Q: How does an antibody grip a site made mostly of loops, where exposed backbone and charged side chains lie among prolines and aromatic rings? The target is a DUF4326 domain-containing protein, and the binder is an Fv.

Target sequence: MCKVLNAGAVGKRTSATQVYIGHPSTWGNPFVIGRDGSRAEVIAKYRAWIVAQPALVKALDELRGRDLVCWCAPLACHGDVLVDLANRR

Starting Fv: VH: QLQLQESGPGLVKPSETLTLTCTVSGGSISAGGSFWVWIRQPPGKGLEWIGHIFYDGSTKYNPSLKSRVTVSVDTSKNQFSLKLNSVAATDTALYYCARDYDSEYEAGIDIWGQGTLVTVSS VL: QSALTQPASVSGSPGQSITISCTGTSSDNVNPALVSWYQQHPGKAPELMIYKARYRPSGVSDRFSGSKSGNTASLTISGLQAEDEADYYCSSITLSDVWVFGGGTKLTVL

The predicted pose of the binder on its target:
Amino acid sequence: MCKVLNAGAVGKRTSATQVYIGHPSTWGNPFVIGRDGSRAEVIAKYRAWIVAQPALVKALDELRGRDLVCWCAPLACHGDVLVDLANRR
Amino acid sequence: QLQLQESGPGLVKPSETLTLTCTVSGGSISAGGSFWVWIRQPPGKGLEWIGHIFYDGSTKYNPSLKSRVTVSVDTSKNQFSLKLNSVAATDTALYYCARDYDSEYEAGIDIWGQGTLVTVSS
Amino acid sequence: QSALTQPASVSGSPGQSITISCTGTSSDNVNPALVSWYQQHPGKAPELMIYKARYRPSGVSDRFSGSKSGNTASLTISGLQAEDEADYYCSSITLSDVWVFGGGTKLTVL
Repeated sequence: MCKVLNAGAVGKRTSATQVYIGHPSTWGNPFVIGRDGSRAEVIAKYRAWIVAQPALVKALDELRGRDLVCWCAPLACHGDVLVDLANRR
Repeated sequence: QLQLQESGPGLVKPSETLTLTCTVSGGSISAGGSFWVWIRQPPGKGLEWIGHIFYDGSTKYNPSLKSRVTVSVDTSKNQFSLKLNSVAATDTALYYCARDYDSEYEAGIDIWGQGTLVTVSS
Repeated sequence: QSALTQPASVSGSPGQSITISCTGTSSDNVNPALVSWYQQHPGKAPELMIYKARYRPSGVSDRFSGSKSGNTASLTISGLQAEDEADYYCSSITLSDVWVFGGGTKLTVL
């Protein structure tokens, strides 16, 4: 099962099974906790926003089957959105 | 309070290797969310990203420089370094080290060194 | 040649507003929502003015604002002052996780 991992625990190195999704990467969340709402609201905004980004939607295949690495885990974050979207049929 | 300071030679001969070191003070190079960056600026010209390194040794480089560049980190000395091989006159520039920071609240290259001028000349 | 295009120069009078554009090409797939803006005065290191297209770091005047539309990010400076005369750079990240800077814009305050 593909999951979100904490960069402090596993490091940032991209591999065949792991992709870094925090800043600086193209997968970074443009919505900011506190400025754009709570953690849950920021995640909902990211979901709505990313599906309207044609280049990122096309690139989601690159994330399929891989664990996603950021600083948020185990807290909920934009990585949960990416896991869901990348692994849909 | 975090400060970055570049050090290294001001003059390098063509075809030799440029080595610069950035010393981090007032904070740890291993601090979470931080990437350590090299950027250069030829005289009178714009900014060019060279590459960055995370404290675990992972790197990304500007594709135009990738064949000649190595960035490394020494966590015990709280330093990171740039090595640029086979320099030419076009490598003459002001070289900056910087911190690129990410938290869920703020992001960006928020701390820069003063810059150190490197001239490539015989 | 940069993947981010900025005008080479802009000018304005004190008290006016000006806008500097930063446009990515579709072939480089830069993300305008992750654009940062930097101000650089002569002889000084750049300073971060805007991150994630629209947010100011602590300490940056609210006269500076950022926005995005399509593949273009914009920096707007309102109430233009003499000290705003500087070079301005946008930056973002490509789908290959490579940072790029725009070519820079010289702002002159007349």

A: It has to cover the nonpolar patches while finding partners for the polar groups it takes out of water. Every structure and binding outcome here is a computational prediction rather than a measurement. HC and LC mark the binder's heavy and light chains, each numbered sequentially.

Q: LC D97, in CDR-L3, rests against target S25 and hydrogen-bonds to the T26 backbone. Is the target predicted to be bound less tightly after LC D97->S?

A: No, more tightly. Serine keeps both contacts, plausibly without the cost of partly burying a charge. Elsewhere, HC D100 gains target P24, LC L95 moves from target T26 to A55, and HC D56 loses a backbone hydrogen bond to target R13. This candidate becomes the parent sequence, the best so far and the basis for comparison.

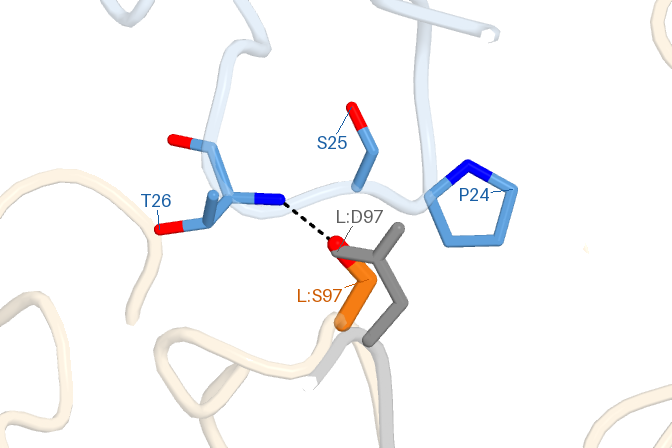
LC D97->S, with the old side chain gray, the new one orange, and target P24, S25 and T26 blue. Here and below, any dashes link polar atoms that lie close in one sampled model; the text follows the consensus of the predictions, so the two can differ.

Q: LC L34, in CDR-L1, lies against target T26 and P30. Good or bad for predicted binding: LC L34->Y?

A: Bad. The candidate has no reliable placement on the target, so its contacts are unknown. Tyrosine may be too bulky for the space that leucine fills.

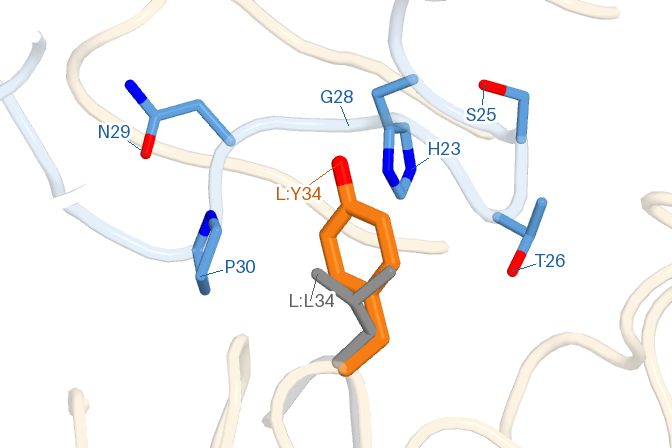
LC L34->Y beside target T26, G28, N29 and P30.

Q: HC A107, in CDR-H3, touches target H23. Is modelled binding better after HC A107->S, or not?

A: Not better; essentially unchanged. Serine touches the same histidine, and its hydroxyl seems to add little. The parent sequence keeps alanine.

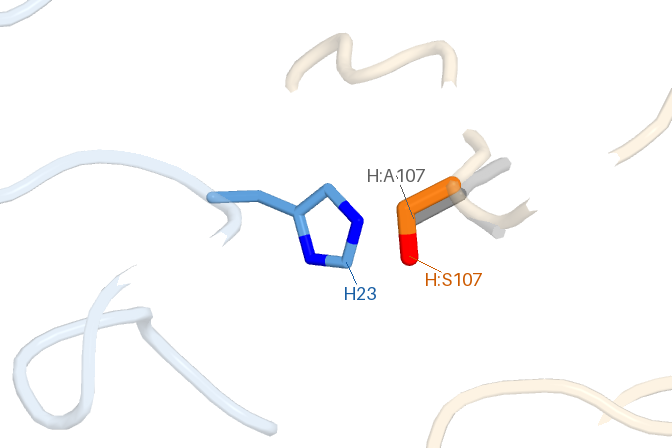
HC A107->S beside target H23.

Q: HC Y55, in CDR-H2, only grazes target G8. Label the HC Y55->H candidate as a predicted gain, loss, or neutral for binding.

A: Neutral. Histidine finds no lasting contact, and HC D100 loses touch with target P24. Tyrosine probably contributes little in this parent sequence, but it stays.

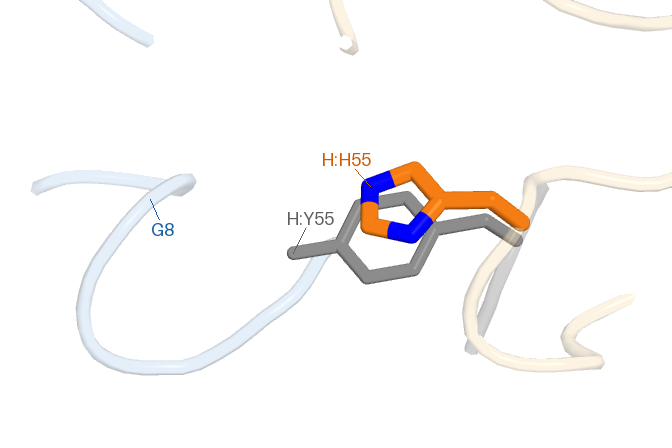
HC Y55->H near target G8.

Q: LC I93, in CDR-L3, sits against target P24, S25 and T26. Is LC I93->H likely to strengthen binding?

A: No, it is predicted to weaken it. No dependable bound arrangement emerges. A wider, more polar ring may fit poorly against this loop.

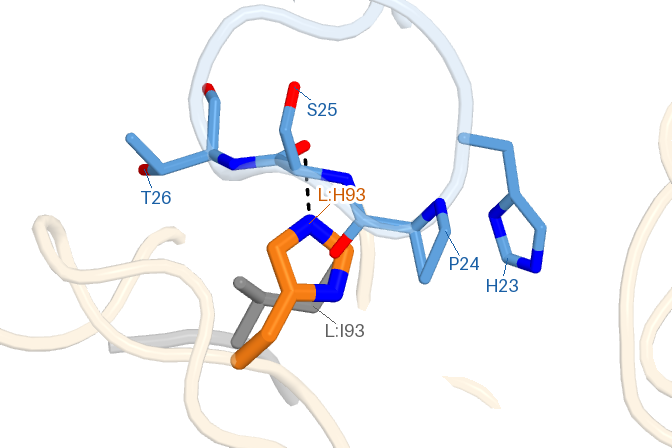
LC I93->H with target H23, P24, S25 and T26.

Q: LC L34 touches target T26 and P30. LC Y55, in CDR-L2, lies on target V32 and R35 and hydrogen-bonds to D36, while LC S97 holds target S25 and the T26 backbone. Tell me whether LC L34->I/Y55->F/S97->G gains or loses affinity.

A: It loses predicted affinity. Isoleucine keeps only P30, phenylalanine keeps the packing without the D36 bond, and glycine has no stable contact. LC N31 gains a bond to the target T26 backbone and LC L95 reaches target T26 and A59, while HC D100 loses target P24. Removing two hydrogen-bonding hydroxyls could explain the loss, but no change is isolated.

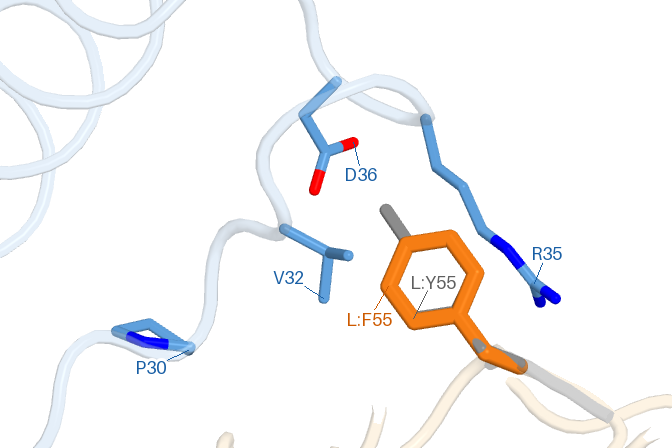
LC Y55->F with target P30, V32, R35 and D36.

Q: HC S58, in CDR-H2, brushes target R13. Will the target be bound less tightly after HC S58->N?

A: No, about equally tightly in the prediction. Asparagine hydrogen-bonds to target T14, perhaps merely replacing a bond to water. The change is not kept.

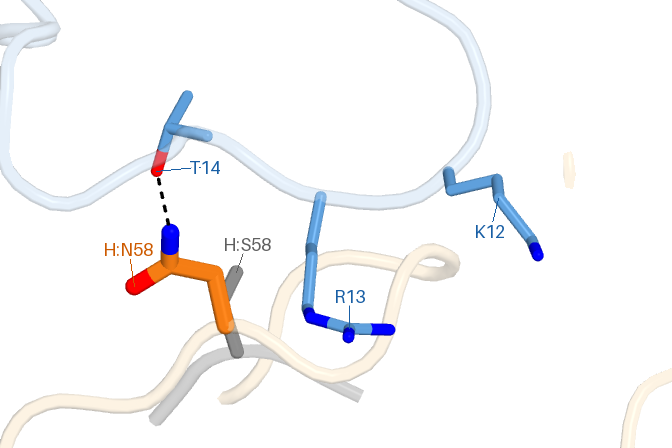
HC S58->N near target K12, R13 and T14.

Q: HC D100, in CDR-H3, hydrogen-bonds to target H23 and touches it and P24. The backbone of LC R56, in CDR-L2, bonds to target R35, and LC S97 meets target S25 and T26. Good or bad for binding: HC D100->T/LC R56->N/LC S97->T?

A: Bad, as computed, and the complex is too uncertain to read contacts from. Losing the aspartate that partners target H23 is one possible cause, though either LC change could contribute.

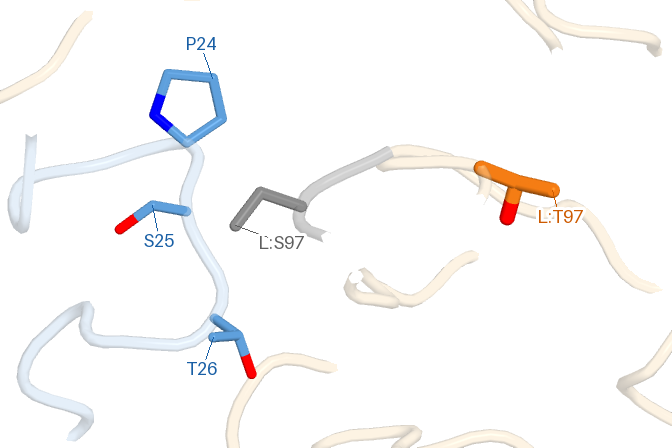
LC S97->T, laid onto the earlier design's pose, with target P24, S25 and T26.

Q: HC D56, in CDR-H2, touches target K12 and hydrogen-bonds to the backbone of K12 and R13. Is binding better after HC D56->S, or not?

A: Better, yes, by prediction. Serine retains only the K12 backbone bond, so the contacts alone don't explain it. Despite the basic residues nearby, the carboxylate may cost more to strip of water than it repays. Serine enters the parent sequence.

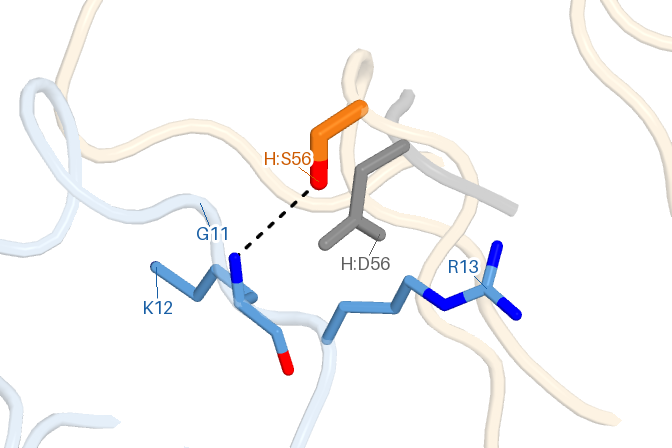
HC D56->S beside target G11, K12 and R13.

Q: HC E104, in CDR-H3, lies against target I33 and forms a salt bridge with R39. Label HC E104->W as gain, loss, or neutral.

A: A large predicted loss. Tryptophan touches target C72 and gives up both earlier contacts. A big neutral ring apparently cannot stand in for an acid that pairs with arginine.

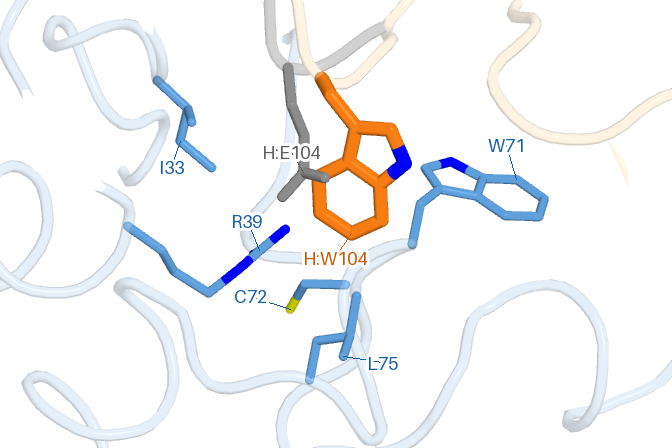
HC E104->W with target I33, R39, W71 and C72.

Q: LC T94, in CDR-L3, has only marginal contact with target T26. Is LC T94->I likely to strengthen binding?

A: No, it is expected to weaken it. Isoleucine is just as marginal, and neighbouring LC L95 loses target A55. The effect may be indirect, with threonine helping to shape the binder's loop.

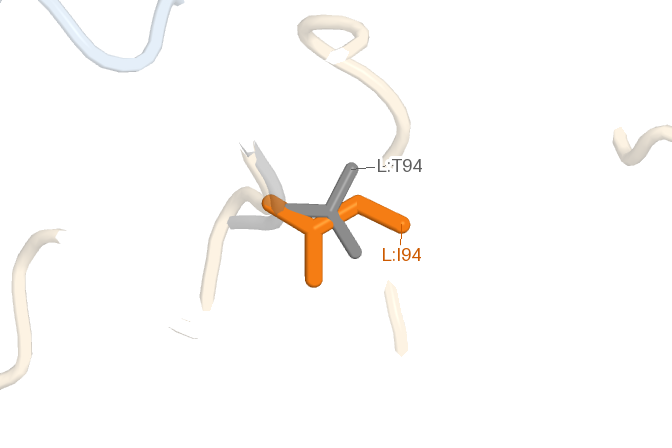
LC T94->I, with no target residue close enough to be drawn.

Q: HC G108, in CDR-H3, just reaches target H23. Tell me whether HC G108->Q gains or loses affinity.

A: It loses a great deal of predicted affinity, and no trustworthy placement is found. There may be no room for a side chain, or the loop may need glycine's backbone freedom.

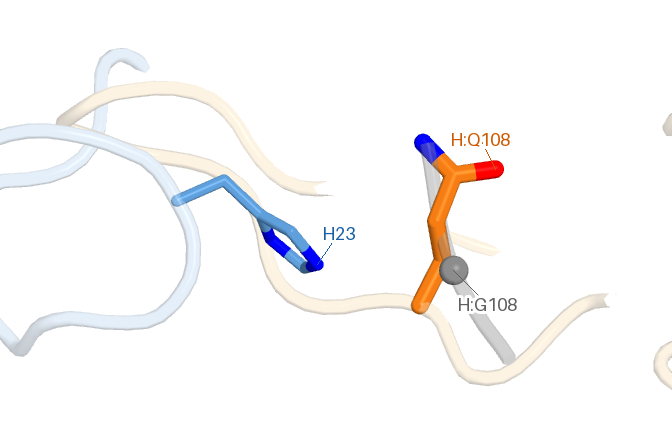
HC G108->Q, laid onto the earlier design's pose, near target H23.

Q: HC S56 hydrogen-bonds to the target K12 backbone. Will the target be bound less tightly after HC S56->Y?

A: No, about equally tightly, as modelled. Tyrosine trades that bond for packing against target G11 and K12. With small and large neutral residues faring alike, aspartate's drawback was probably its charge. Serine stays.

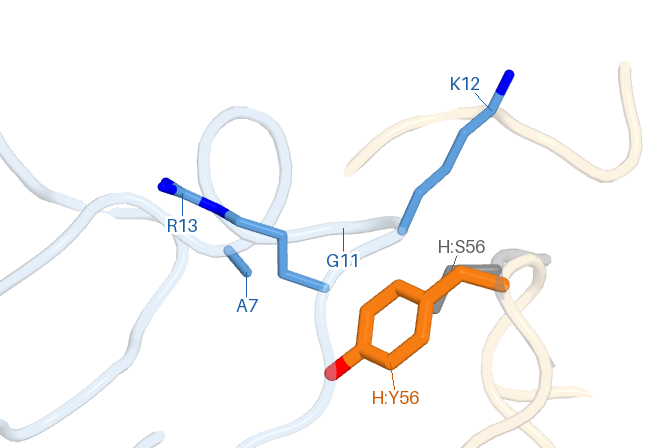
HC S56->Y with target A7, G11, K12 and R13.

Q: LC I93 now contacts target P24 and S25. Good or bad for binding: LC I93->V?

A: Good, in the prediction. Valine rests on target T26, to which the LC T94 backbone now bonds. HC F54 gains target A7 and HC Y55 gains target W71, though HC D100 loses target P24. Given histidine's result, a compact nonpolar residue may let the Fv settle better. Valine joins the parent sequence.

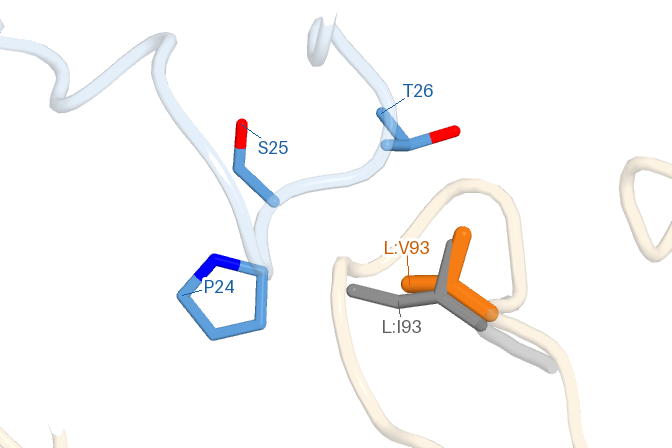
LC I93->V beside target P24, S25 and T26.

Q: HC A107 still touches target H23. In this parent sequence, is binding better after HC A107->S, or not?

A: Not better; predicted binding is about the same. Serine keeps the contact and HC D102 gains a bond to the target H23 backbone, with no evident benefit. Alanine stays.

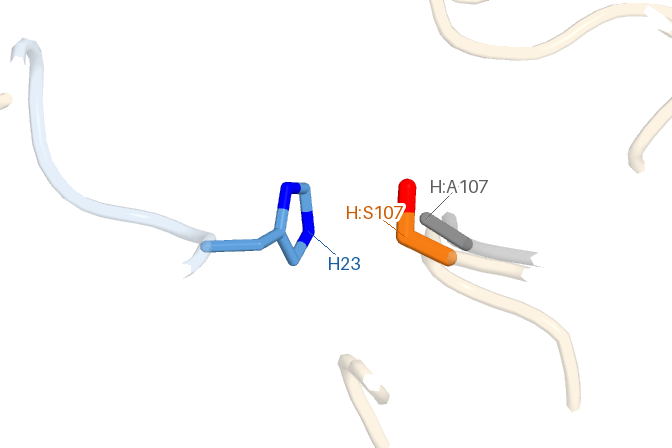
HC A107->S next to target H23.

Q: HC Y105, in CDR-H3, leans on target I33. In CDR-L1, LC N31 meets target W49 and LC L34 meets target P30. Label HC Y105->F/LC N31->D/LC L34->F as gain, loss, or neutral.

A: A large computed loss, with no well-defined complex. The ring at LC 34 recalls the tyrosine candidate, and a charge beside target W49 could also be costly, but the effects cannot be separated.

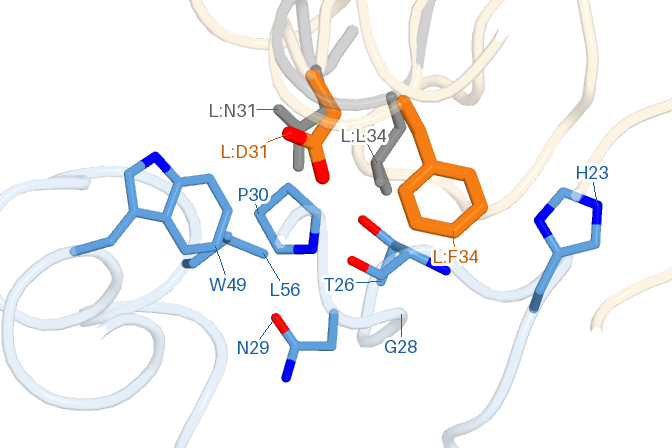
LC L34->F/N31->D, laid onto the earlier design's pose, with target T26, P30 and W49.

Q: HC A107 contacts target H23, LC L34 contacts target P30, and LC S97 holds target S25 and the T26 backbone. Is HC A107->S/LC L34->P/LC S97->N likely to strengthen binding?

A: No, it is predicted to weaken it greatly, leaving the contacts unresolved. The HC change is neutral alone, so suspicion falls on the LC pair. Proline may distort CDR-L1, and asparagine may fit less well than serine.

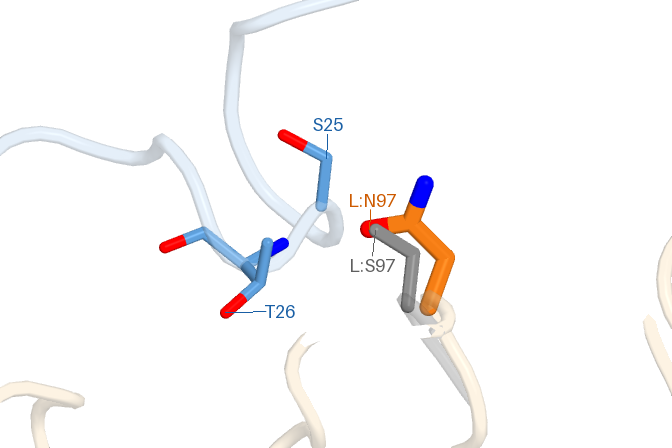
LC S97->N, laid onto the earlier design's pose, with target S25 and T26.

Q: HC G33, in CDR-H1, skims target W71, HC A107 touches target H23, and framework residue LC Y51 hydrogen-bonds to target R35. Tell me whether HC G33->Y/HC A107->S/LC Y51->F gains or loses affinity.

A: It gains predicted affinity. The new tyrosine lies against W71, serine keeps H23, and phenylalanine packs along R35, which gains a salt bridge to HC E106. Since serine alone is neutral, the added aromatic contact or the new charge pair probably helps, though neither is isolated. All three changes are kept.

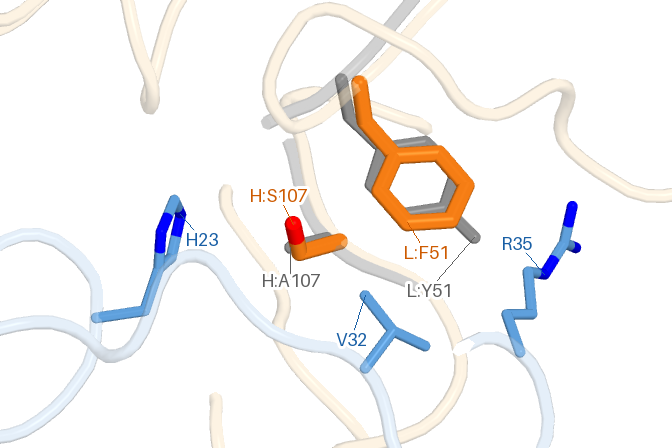
LC Y51->F/HC A107->S with target H23, V32 and R35.

Q: Which design is best overall?

A: The one carrying HC G33->Y/D56->S/A107->S and LC Y51->F/I93->V/S97 in place of D97. It is predicted to bind far better than the starting Fv, with a confidently modelled interface.

Final Fv: VH: QLQLQESGPGLVKPSETLTLTCTVSGGSISAGYSFWVWIRQPPGKGLEWIGHIFYSGSTKYNPSLKSRVTVSVDTSKNQFSLKLNSVAATDTALYYCARDYDSEYESGIDIWGQGTLVTVSS VL: QSALTQPASVSGSPGQSITISCTGTSSDNVNPALVSWYQQHPGKAPELMIFKARYRPSGVSDRFSGSKSGNTASLTISGLQAEDEADYYCSSVTLSSVWVFGGGTKLTVL

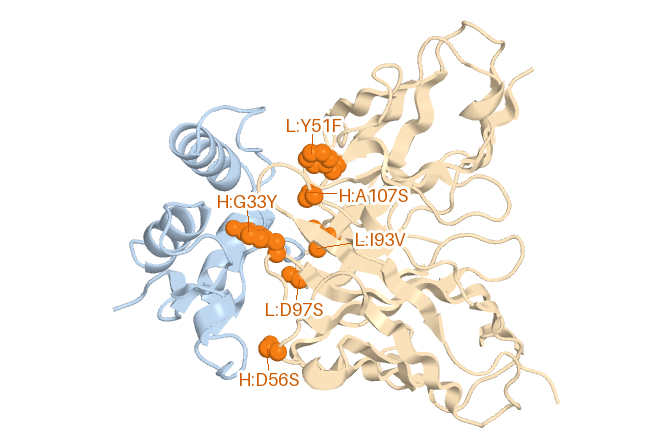
The whole final complex, with the target pale blue, the binder pale orange, and side chains that differ from the start as orange spheres.

Q: What does this target want from a binder?

A: The predictions favor acids that have a side-chain partner: HC E104 with target R39, HC E106 with target R35, and HC D100 with target H23. LC R54 supplies the opposite charge for target D36, which also bonds to the LC Y55 hydroxyl. Where the partner is backbone, at HC 56 and LC 97, neutral serine does better than aspartate.

They also favor aromatic cover for nonpolar patches: HC Y33, F54 and Y55 around target W71, HC F35 and LC W99 on target P24, and HC Y105 on target I33. Along the target loop from H23 to P30, the fit seems tight, suiting valine at LC 93, threonine at LC 94, leucine at LC 34, alanine or serine at HC 107, and glycine at HC 108.

They argue against rings at LC 34 or LC 93, isoleucine at LC 94, a long side chain at HC 108, and trading the HC E104 salt bridge for bulk.